Biochemist: A histidine sits between the paired cysteines of this target, a glutaredoxin-like domain from Microbacteriaceae, and an antibody Fv is modelled around it.

The target: MTTLTLIGKPDCHLCDVASEIIDTVIAEMPDAAAENIEIVEASIQEDPALYDLWWEKIPVVLIDGELHAHWRLSADRLRSALEDAVVSDMKETR

The starting design: VH: EVQLVQSGGDLVQPGGSLRLSCAVSGFTVSSAYMTWVRQAPGRGLEWVSLILKSGKTNYADSVKGRFTISRDNSKNTLYLQMNSLRVEDTAVYYCARFYRDEELTEYVDYWGQGTLVTVSS VL: DIQMTQSPSALSASVGDRVTITCQASQDIADFVNWYQQKPGKAPKLLIYDADNLQTGVPSRFSGGGSGTDFTFTISSLQPEDIATYYCHQYMNSPMTFGQGTKVELK

Predicted starting complex, target first:
Amino acid sequence: MTTLTLIGKPDCHLCDVASEIIDTVIAEMPDAAAENIEIVEASIQEDPALYDLWWEKIPVVLIDGELHAHWRLSADRLRSALEDAVVSDMKETR
Amino acid sequence: EVQLVQSGGDLVQPGGSLRLSCAVSGFTVSSAYMTWVRQAPGRGLEWVSLILKSGKTNYADSVKGRFTISRDNSKNTLYLQMNSLRVEDTAVYYCARFYRDEELTEYVDYWGQGTLVTVSS
Amino acid sequence: DIQMTQSPSALSASVGDRVTITCQASQDIADFVNWYQQKPGKAPKLLIYDADNLQTGVPSRFSGGGSGTDFTFTISSLQPEDIATYYCHQYMNSPMTFGQGTKVELK
């Protein structure tokens, strides 16, 4: 299971744009791969630890807890990273 | 060729309503981020509203709850419905397209010619 | 809201002069700043995107710089057709905001 975390806040148009990119990329993936991706959305307004780390950097995208991108998100780079992460997870499940 | 052709400007009284139209050609209105920007006479530019490809909308605080951005894909047209108009809403209103690349770079690449809205008793 | 404070609000210069306009953001906005030119009676036109990138078809006498909170826009050699009002615009946060504009006139 690959976890994609989008960290943002309400009323953030770049966060909304990032969400559109994420949804589009996942929709373009094969169903088998997409079923292995969990999307988690988090808000800096609801979590002080996230605020301390990320308040100047949102939107932030993490893949399996590791920073993939902040502020700007590339659809092509995201697709490649998710494909690599899903393949790695499938190999680990034996 | 991309064109944004605006209409619907008028003189209205405070508290009135008006709908601005922006007929789009050269691209599909739902395939782009679309925005409204206004400019009061002799003043600077002010962002009003944005609609994303998904249909999600954002508004400036000064118009939130009174203005609605929308589109009609069958007519390839963007709209701004303006309710509860105030004197300070008097401006030239521009419809515009936001260009967006894969890196979240955004800028207005095409503008309509502008439509004057006057709110006066 | 992110405020964009533009300086000066107006200037007069001669043909050939170097013109510099500044824009200060009320918080760090990285390079999420664009510069627009507006001639009287016309819609604005993009010149510079993401602080320092020249748009296709824009003369090389135009340039931009800065990051974080302090941004500059420069016309290296003012031409008569550059008479316009210039705006910085941040698009990092909603509501997106413009500077108040700088009117450039011939001396």

How do they meet?

Structural biologist: The structures and binding effects are all computed, not measured, and may be mistaken. Numbering runs sequentially along each chain; binder residues carry VH or VL, and the rest are the target's. That histidine, H13, begins a helix presenting L14, D16, V17 and E20. Beside it, a loop offers W71 and R72 to VL.

Biochemist: What does VH L104V with VL M92K do?

Structural biologist: VH L104, in CDR-H3, rests against I21, R72 and L73, while VL M92, in CDR-L3, covers L14 and W71. The predicted effect is positive, so this mutant becomes the parent, the design that further edits build on. The valine lies against R72 and hydrogen-bonds to it through its backbone, and the lysine retains W71. A shorter side chain may let CDR-H3 settle closer, though either edit could be responsible.

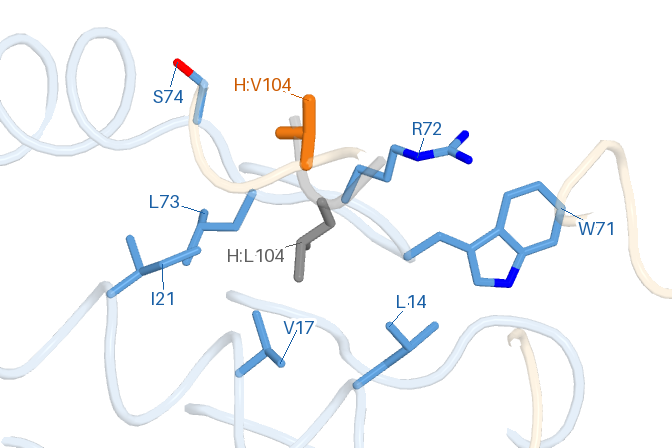
VH L104V near I21, R72 and L73, with the old side chain gray, the new one orange and target residues blue. Here and below, any dashes link polar atoms that lie close in one sampled model; the text counts only contacts that most of the models share.

Biochemist: And VH L52Q/S54K with VL Y91L?

Structural biologist: In CDR-H2, VH L52 spans D16, V17 and E20, and VH S54 hydrogen-bonds to E20 through both backbone and side chain. VL Y91 touches L14 and bonds to H13 and R72. By the model, this mutant is less likely to bind. The glutamine finds D16 and the lysine D23, but both abandon E20, and the leucine only grazes the target. The new polar contacts probably fail to repay those losses.

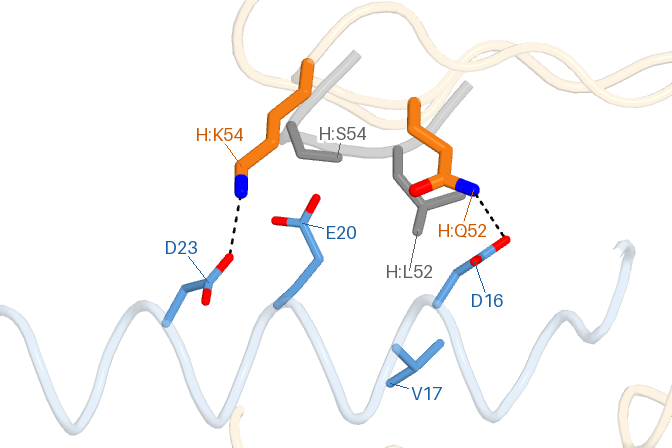
VH L52Q/S54K beside D16, V17, E20 and D23.

Biochemist: What about VH E106T with VL D50R?

Structural biologist: VH E106 hydrogen-bonds to H13, and VL D50, in CDR-L2, forms a salt bridge with R72. Here the predicted effect is negative. The threonine makes no lasting contact, and the arginine puts a positive charge beside R72, which also loses its bond to VL Y91. Repulsion and the missing histidine bond could both contribute.

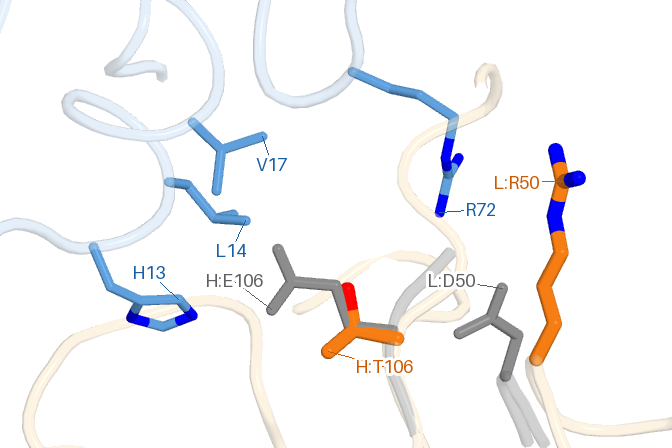
VL D50R and VH E106T with H13 and R72.

Biochemist: How does VH L52K/S54H fare?

Structural biologist: The parent's leucine lies along the target helix while its serine holds E20. Replacing them makes binding less likely in the model. The lysine pairs with D16 and bonds to H13, but the new histidine merely leans on E20. Although VH R100 gains a salt bridge to E20, that apparently cannot replace the original packing and hydrogen bonds.

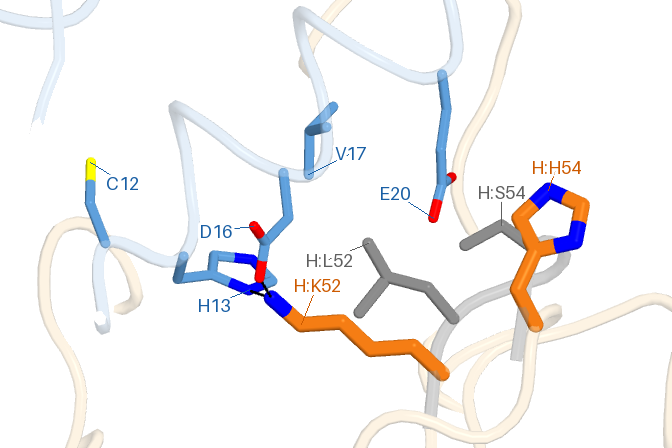
VH L52K/S54H among H13, D16 and E20.

Biochemist: Take VH L52V/R100V with VL D50F.

Structural biologist: VH L52 and VH R100 both touch V17, and VL D50 pairs with R72. The effect is predicted to be negative. No reliable arrangement of the complex emerges, so I cannot describe new contacts, though phenylalanine could not preserve that salt bridge.

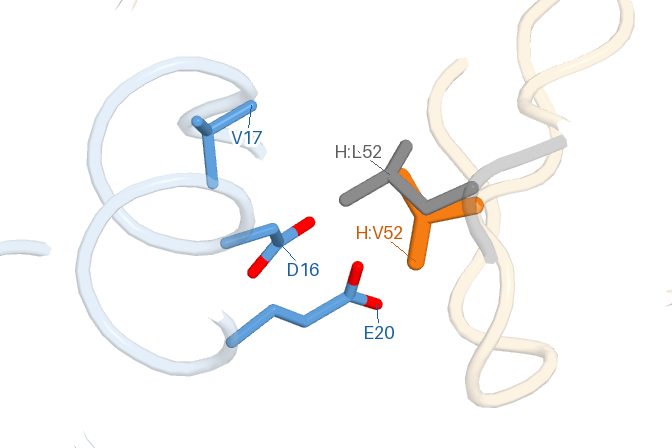
VH L52V with D16, V17 and E20.

Biochemist: What happens with VH Y33N/S54K and VL Y91Q?

Structural biologist: VH Y33, in CDR-H1, lies against V17 and joins VH S54 in hydrogen-bonding to E20, while VL Y91 reaches H13, L14 and R72. The model rates this mutant less likely to bind. Its placement on the target is uncertain; disturbing two partners of E20 at once is one possible cause.

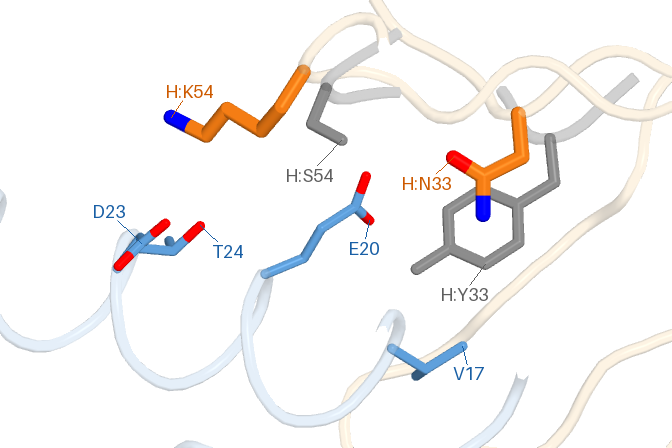
VH Y33N/S54K near V17, E20 and D23.

Biochemist: And VH R100L/T105A, both in CDR-H3?

Structural biologist: VH R100 contacts V17, and VH T105 just brushes R72. The predicted effect is about neutral, and the parent stays. Neither replacement keeps a steady contact, which suggests these two side chains contribute little here.

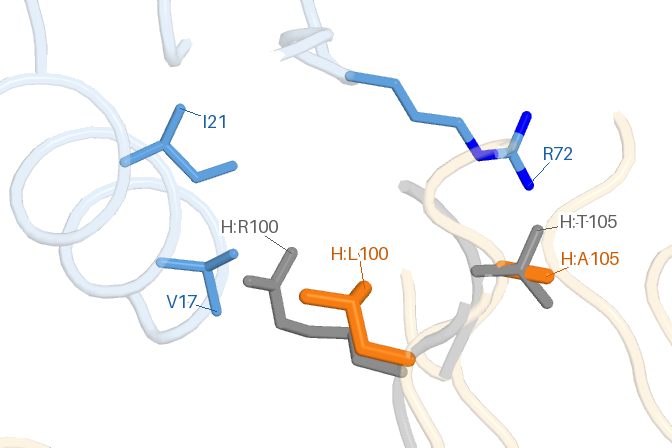
VH R100L/T105A with V17, I21 and R72.

Biochemist: What of VH K53L/T105A?

Structural biologist: VH K53 bonds to E20 through its backbone, and VH T105 again sits at the fringe of R72. This mutant is more likely to bind, by the model, and both edits enter the parent. The leucine keeps the backbone bond, and the alanine has no stable partner. The contacts do not explain the gain.

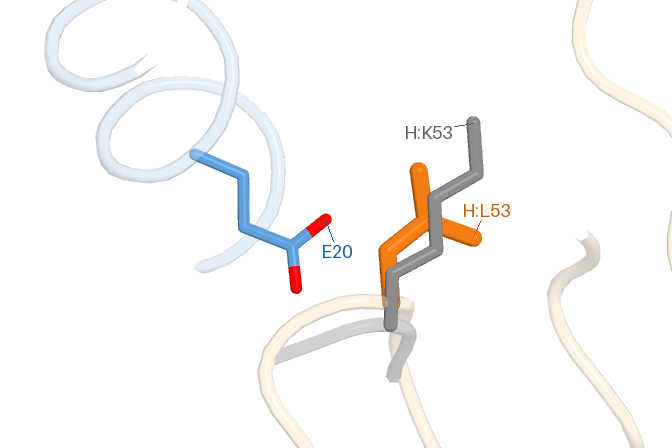
VH K53L beside E20.

Biochemist: How about VH L52I with VL S94E?

Structural biologist: VH L52 covers D16, V17 and E20, while VL S94 hydrogen-bonds to the backbone and side chain of H13. The predicted effect comes out negative. Glutamate preserves those bonds and adds packing against C12 and H13, but isoleucine loses V17. Branching nearer the backbone may fit the helix less well, although the added charge could also cost something.

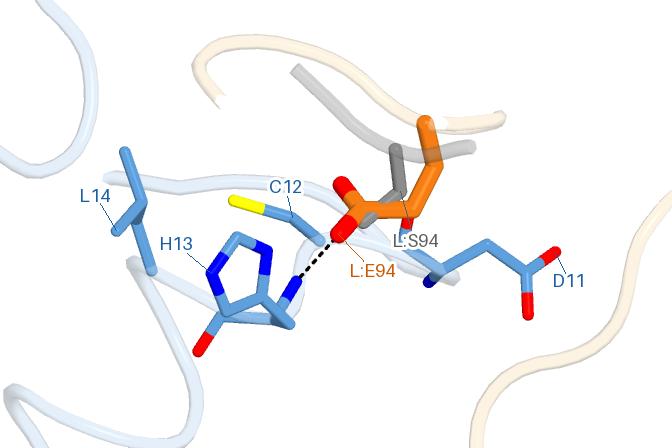
VL S94E next to D11, C12 and H13.

Biochemist: Consider VH R100Y with VL D50W/K92S.

Structural biologist: In this parent VH R100 touches I21, VL D50 pairs with R72, and VL K92 rests on W71. Binding becomes far less likely, according to the model, and the complex has no dependable geometry. Removing the acid opposite R72 is a recurring suspect, but the other edits cloud that reading.

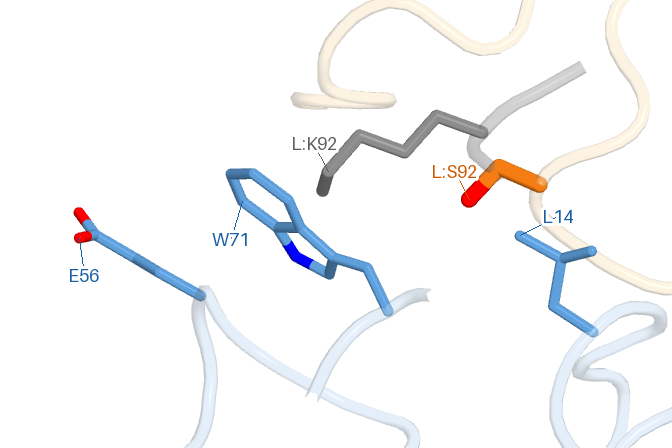
VL K92S with L14, E56 and W71.

Biochemist: What does VL D31N/S94G change?

Structural biologist: VL D31, in CDR-L1, forms another salt bridge with R72, and VL S94 holds H13. The pair has a negative predicted effect. Asparagine offers R72 an uncharged hydrogen bond, and glycine scarcely reaches K9, D11 or H13. Both contacts probably weaken, despite a new bond from VL K92 to the E56 backbone.

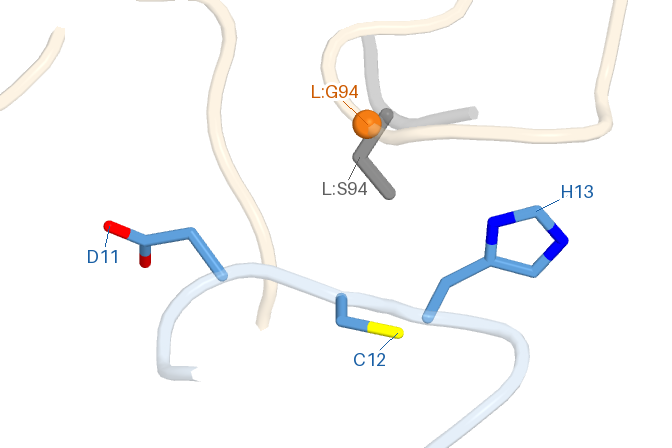
VL S94G near D11, C12 and H13.

Biochemist: And VH Y33N/L53D?

Structural biologist: VH Y33 covers V17 and bonds to E20, which also accepts a bond from the VH L53 backbone. The predicted effect is strongly negative. The asparagine loses steady contact, the aspartate brings negative charge close to E20, and VH S54 loses its backbone bond there. Together they seem to dismantle the pocket around that glutamate, even with VH R100 pairing with it.

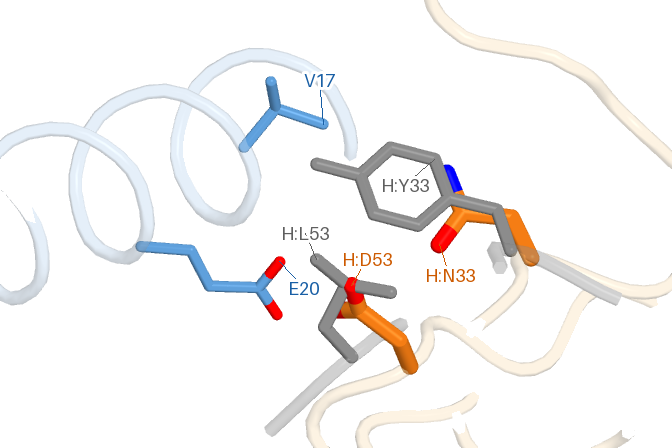
VH Y33N/L53D beside V17 and E20.

Biochemist: Where does VH S54K/R100F land?

Structural biologist: VH S54 grips E20, and VH R100 lies against I21. The mutant is less likely to bind than the parent, by the model. Lysine retains the backbone bond to E20 but loses the side-chain one, while phenylalanine settles on V17. The missing serine hydroxyl is a plausible cause, though it is not isolated.

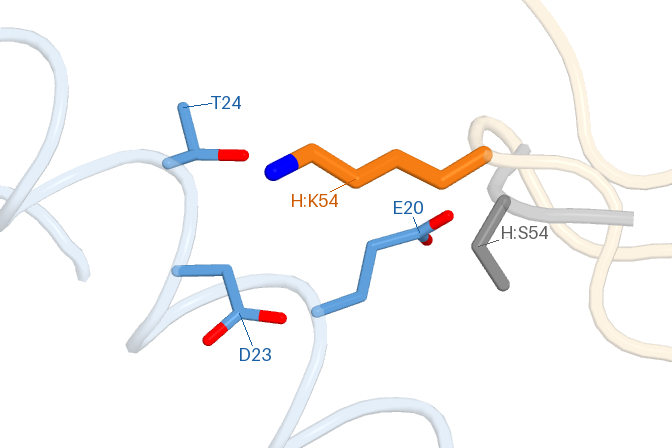
VH S54K with E20, D23 and T24.

Biochemist: What about VH R100L/E103D with VL Y91F?

Structural biologist: VH R100 touches I21, VH E103 forms a salt bridge with R77, and VL Y91 contacts H13, L14 and R72. A large negative effect is predicted. Neither new VH residue holds the target, and the phenylalanine keeps only the backbone bond to H13. Since VH R100L is tolerated in an earlier mutant, suspicion falls on the others; aspartate may be too short to reach R77.

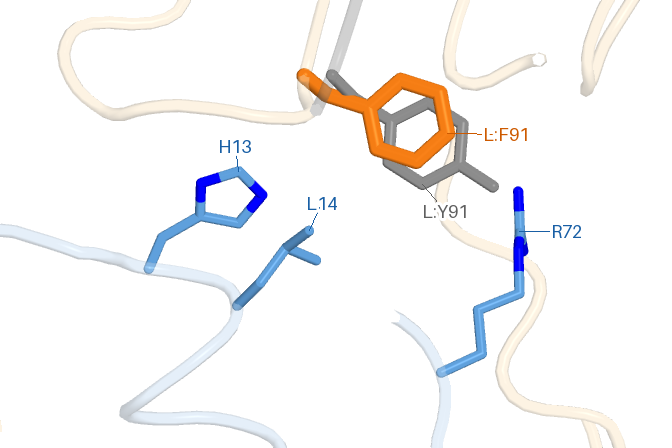
VL Y91F among H13, L14 and R72.

Biochemist: And VH E102D with VL Y91F/N93F?

Structural biologist: VH E102 sits near the like-charged D76, VL Y91 has the contacts just described, and VL N93 hardly meets H13. This mutant is far more likely to bind, by the model, and becomes the parent with all three edits. The shorter acid no longer crowds D76, VL F91 rests on L14, and VL F93 covers K9 and C12. VL D28 also reaches W55, and VL K92 bonds to the E56 backbone. Reduced repulsion and added aromatic packing are plausible reasons. VL Y91F occurs in both a large loss and a large gain, so its own contribution is unclear.

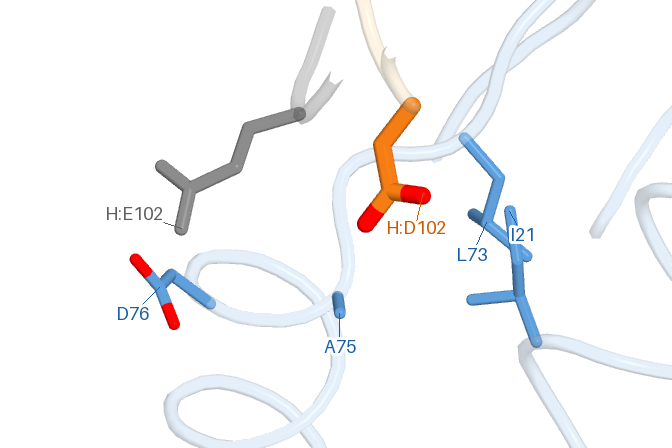
VH E102D near I21, L73, A75 and D76.

Biochemist: How does VH D102H with VL F91L compare?

Structural biologist: VH D102 only skims I21, R72, L73 and A75, while VL F91 lies on L14. The predicted effect is sharply negative. The new histidine makes little contact, and the leucine trades L14 for a backbone bond to H13. Some polar contacts appear elsewhere, but VH Y33 leaves H13, VH R100 leaves V17, and VH V104 loses its bond to R72. The loops may shift as a group.

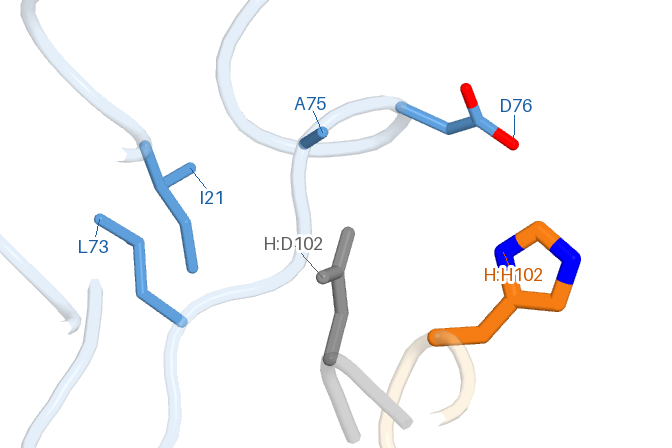
VH D102H with L73, A75 and D76.

Biochemist: What of VH E106R with VL F91Y?

Structural biologist: VH E106 hydrogen-bonds to H13, and VL F91 touches L14. The model makes this mutant much less likely to bind. Tyrosine recovers its bonds to H13 and R72, but the arginine gives up H13 and sits near R72, which loses its bond from VH V104. Because earlier parents accommodate the tyrosine, the charge reversal seems the likelier cause.

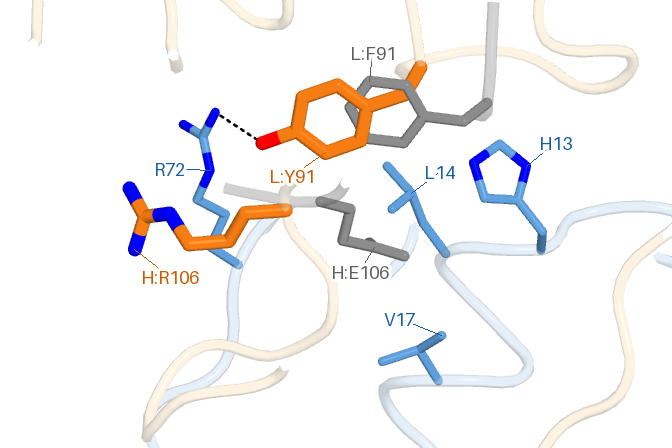
VL F91Y and VH E106R around H13, L14 and R72.

Biochemist: And VH L53N/S54Y with VL F32D?

Structural biologist: Both VH residues hold E20, and VL F32 nestles against L14, W71 and R72. The predicted effect is heavily negative, with no trustworthy placement of the binder. An acid probably suits that largely hydrophobic patch poorly, and tyrosine may be too bulky beside E20.

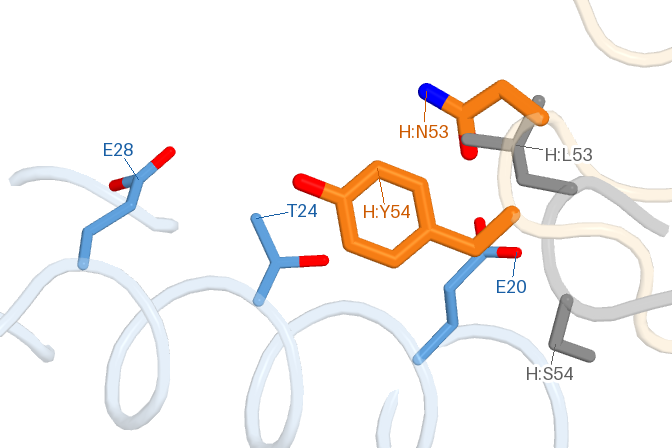
VH L53N/S54Y near E20, T24 and E28.

Biochemist: Which design comes out best overall?

Structural biologist: The one carrying VH K53L/E102D/L104V/T105A and VL Y91F/M92K/N93F. By the model it is far more likely to bind than the starting design, and its interface is predicted with confidence.

Its sequence: VH: EVQLVQSGGDLVQPGGSLRLSCAVSGFTVSSAYMTWVRQAPGRGLEWVSLILLSGKTNYADSVKGRFTISRDNSKNTLYLQMNSLRVEDTAVYYCARFYRDDEVAEYVDYWGQGTLVTVSS VL: DIQMTQSPSALSASVGDRVTITCQASQDIADFVNWYQQKPGKAPKLLIYDADNLQTGVPSRFSGGGSGTDFTFTISSLQPEDIATYYCHQFKFSPMTFGQGTKVELK

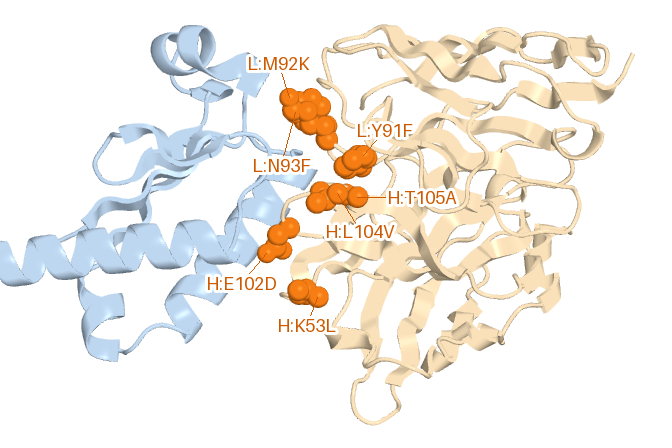
The whole final complex, with the target pale blue, the binder pale orange and side chains that differ from the start as orange spheres.

Biochemist: So what does this target want from a binder?

Structural biologist: Every mutant combines edits, so preferences at single positions are inferences. Along the helix, the predictions favor hydrogen-bond donors around E20, namely tyrosine at VH 33 and a small serine at VH 54, with leucines at VH 52 and VH 53. Around H13 they favor glutamate at VH 106 and serine at VL 94. Aromatic rings suit VL 32 and VL 91 near L14, and VL 93 over K9 and C12. The target's arginines call for acids, aspartate at VL 50 for R72 and the longer glutamate at VH 103 for R77, while valine at VH 104 and aspartate at VH 102 accompany predicted gains.

The predictions discourage positive charge beside R72, negative charge crowding E20 or D76, bulk at VH 54, and giving up established packing or hydrogen bonds for a new salt bridge.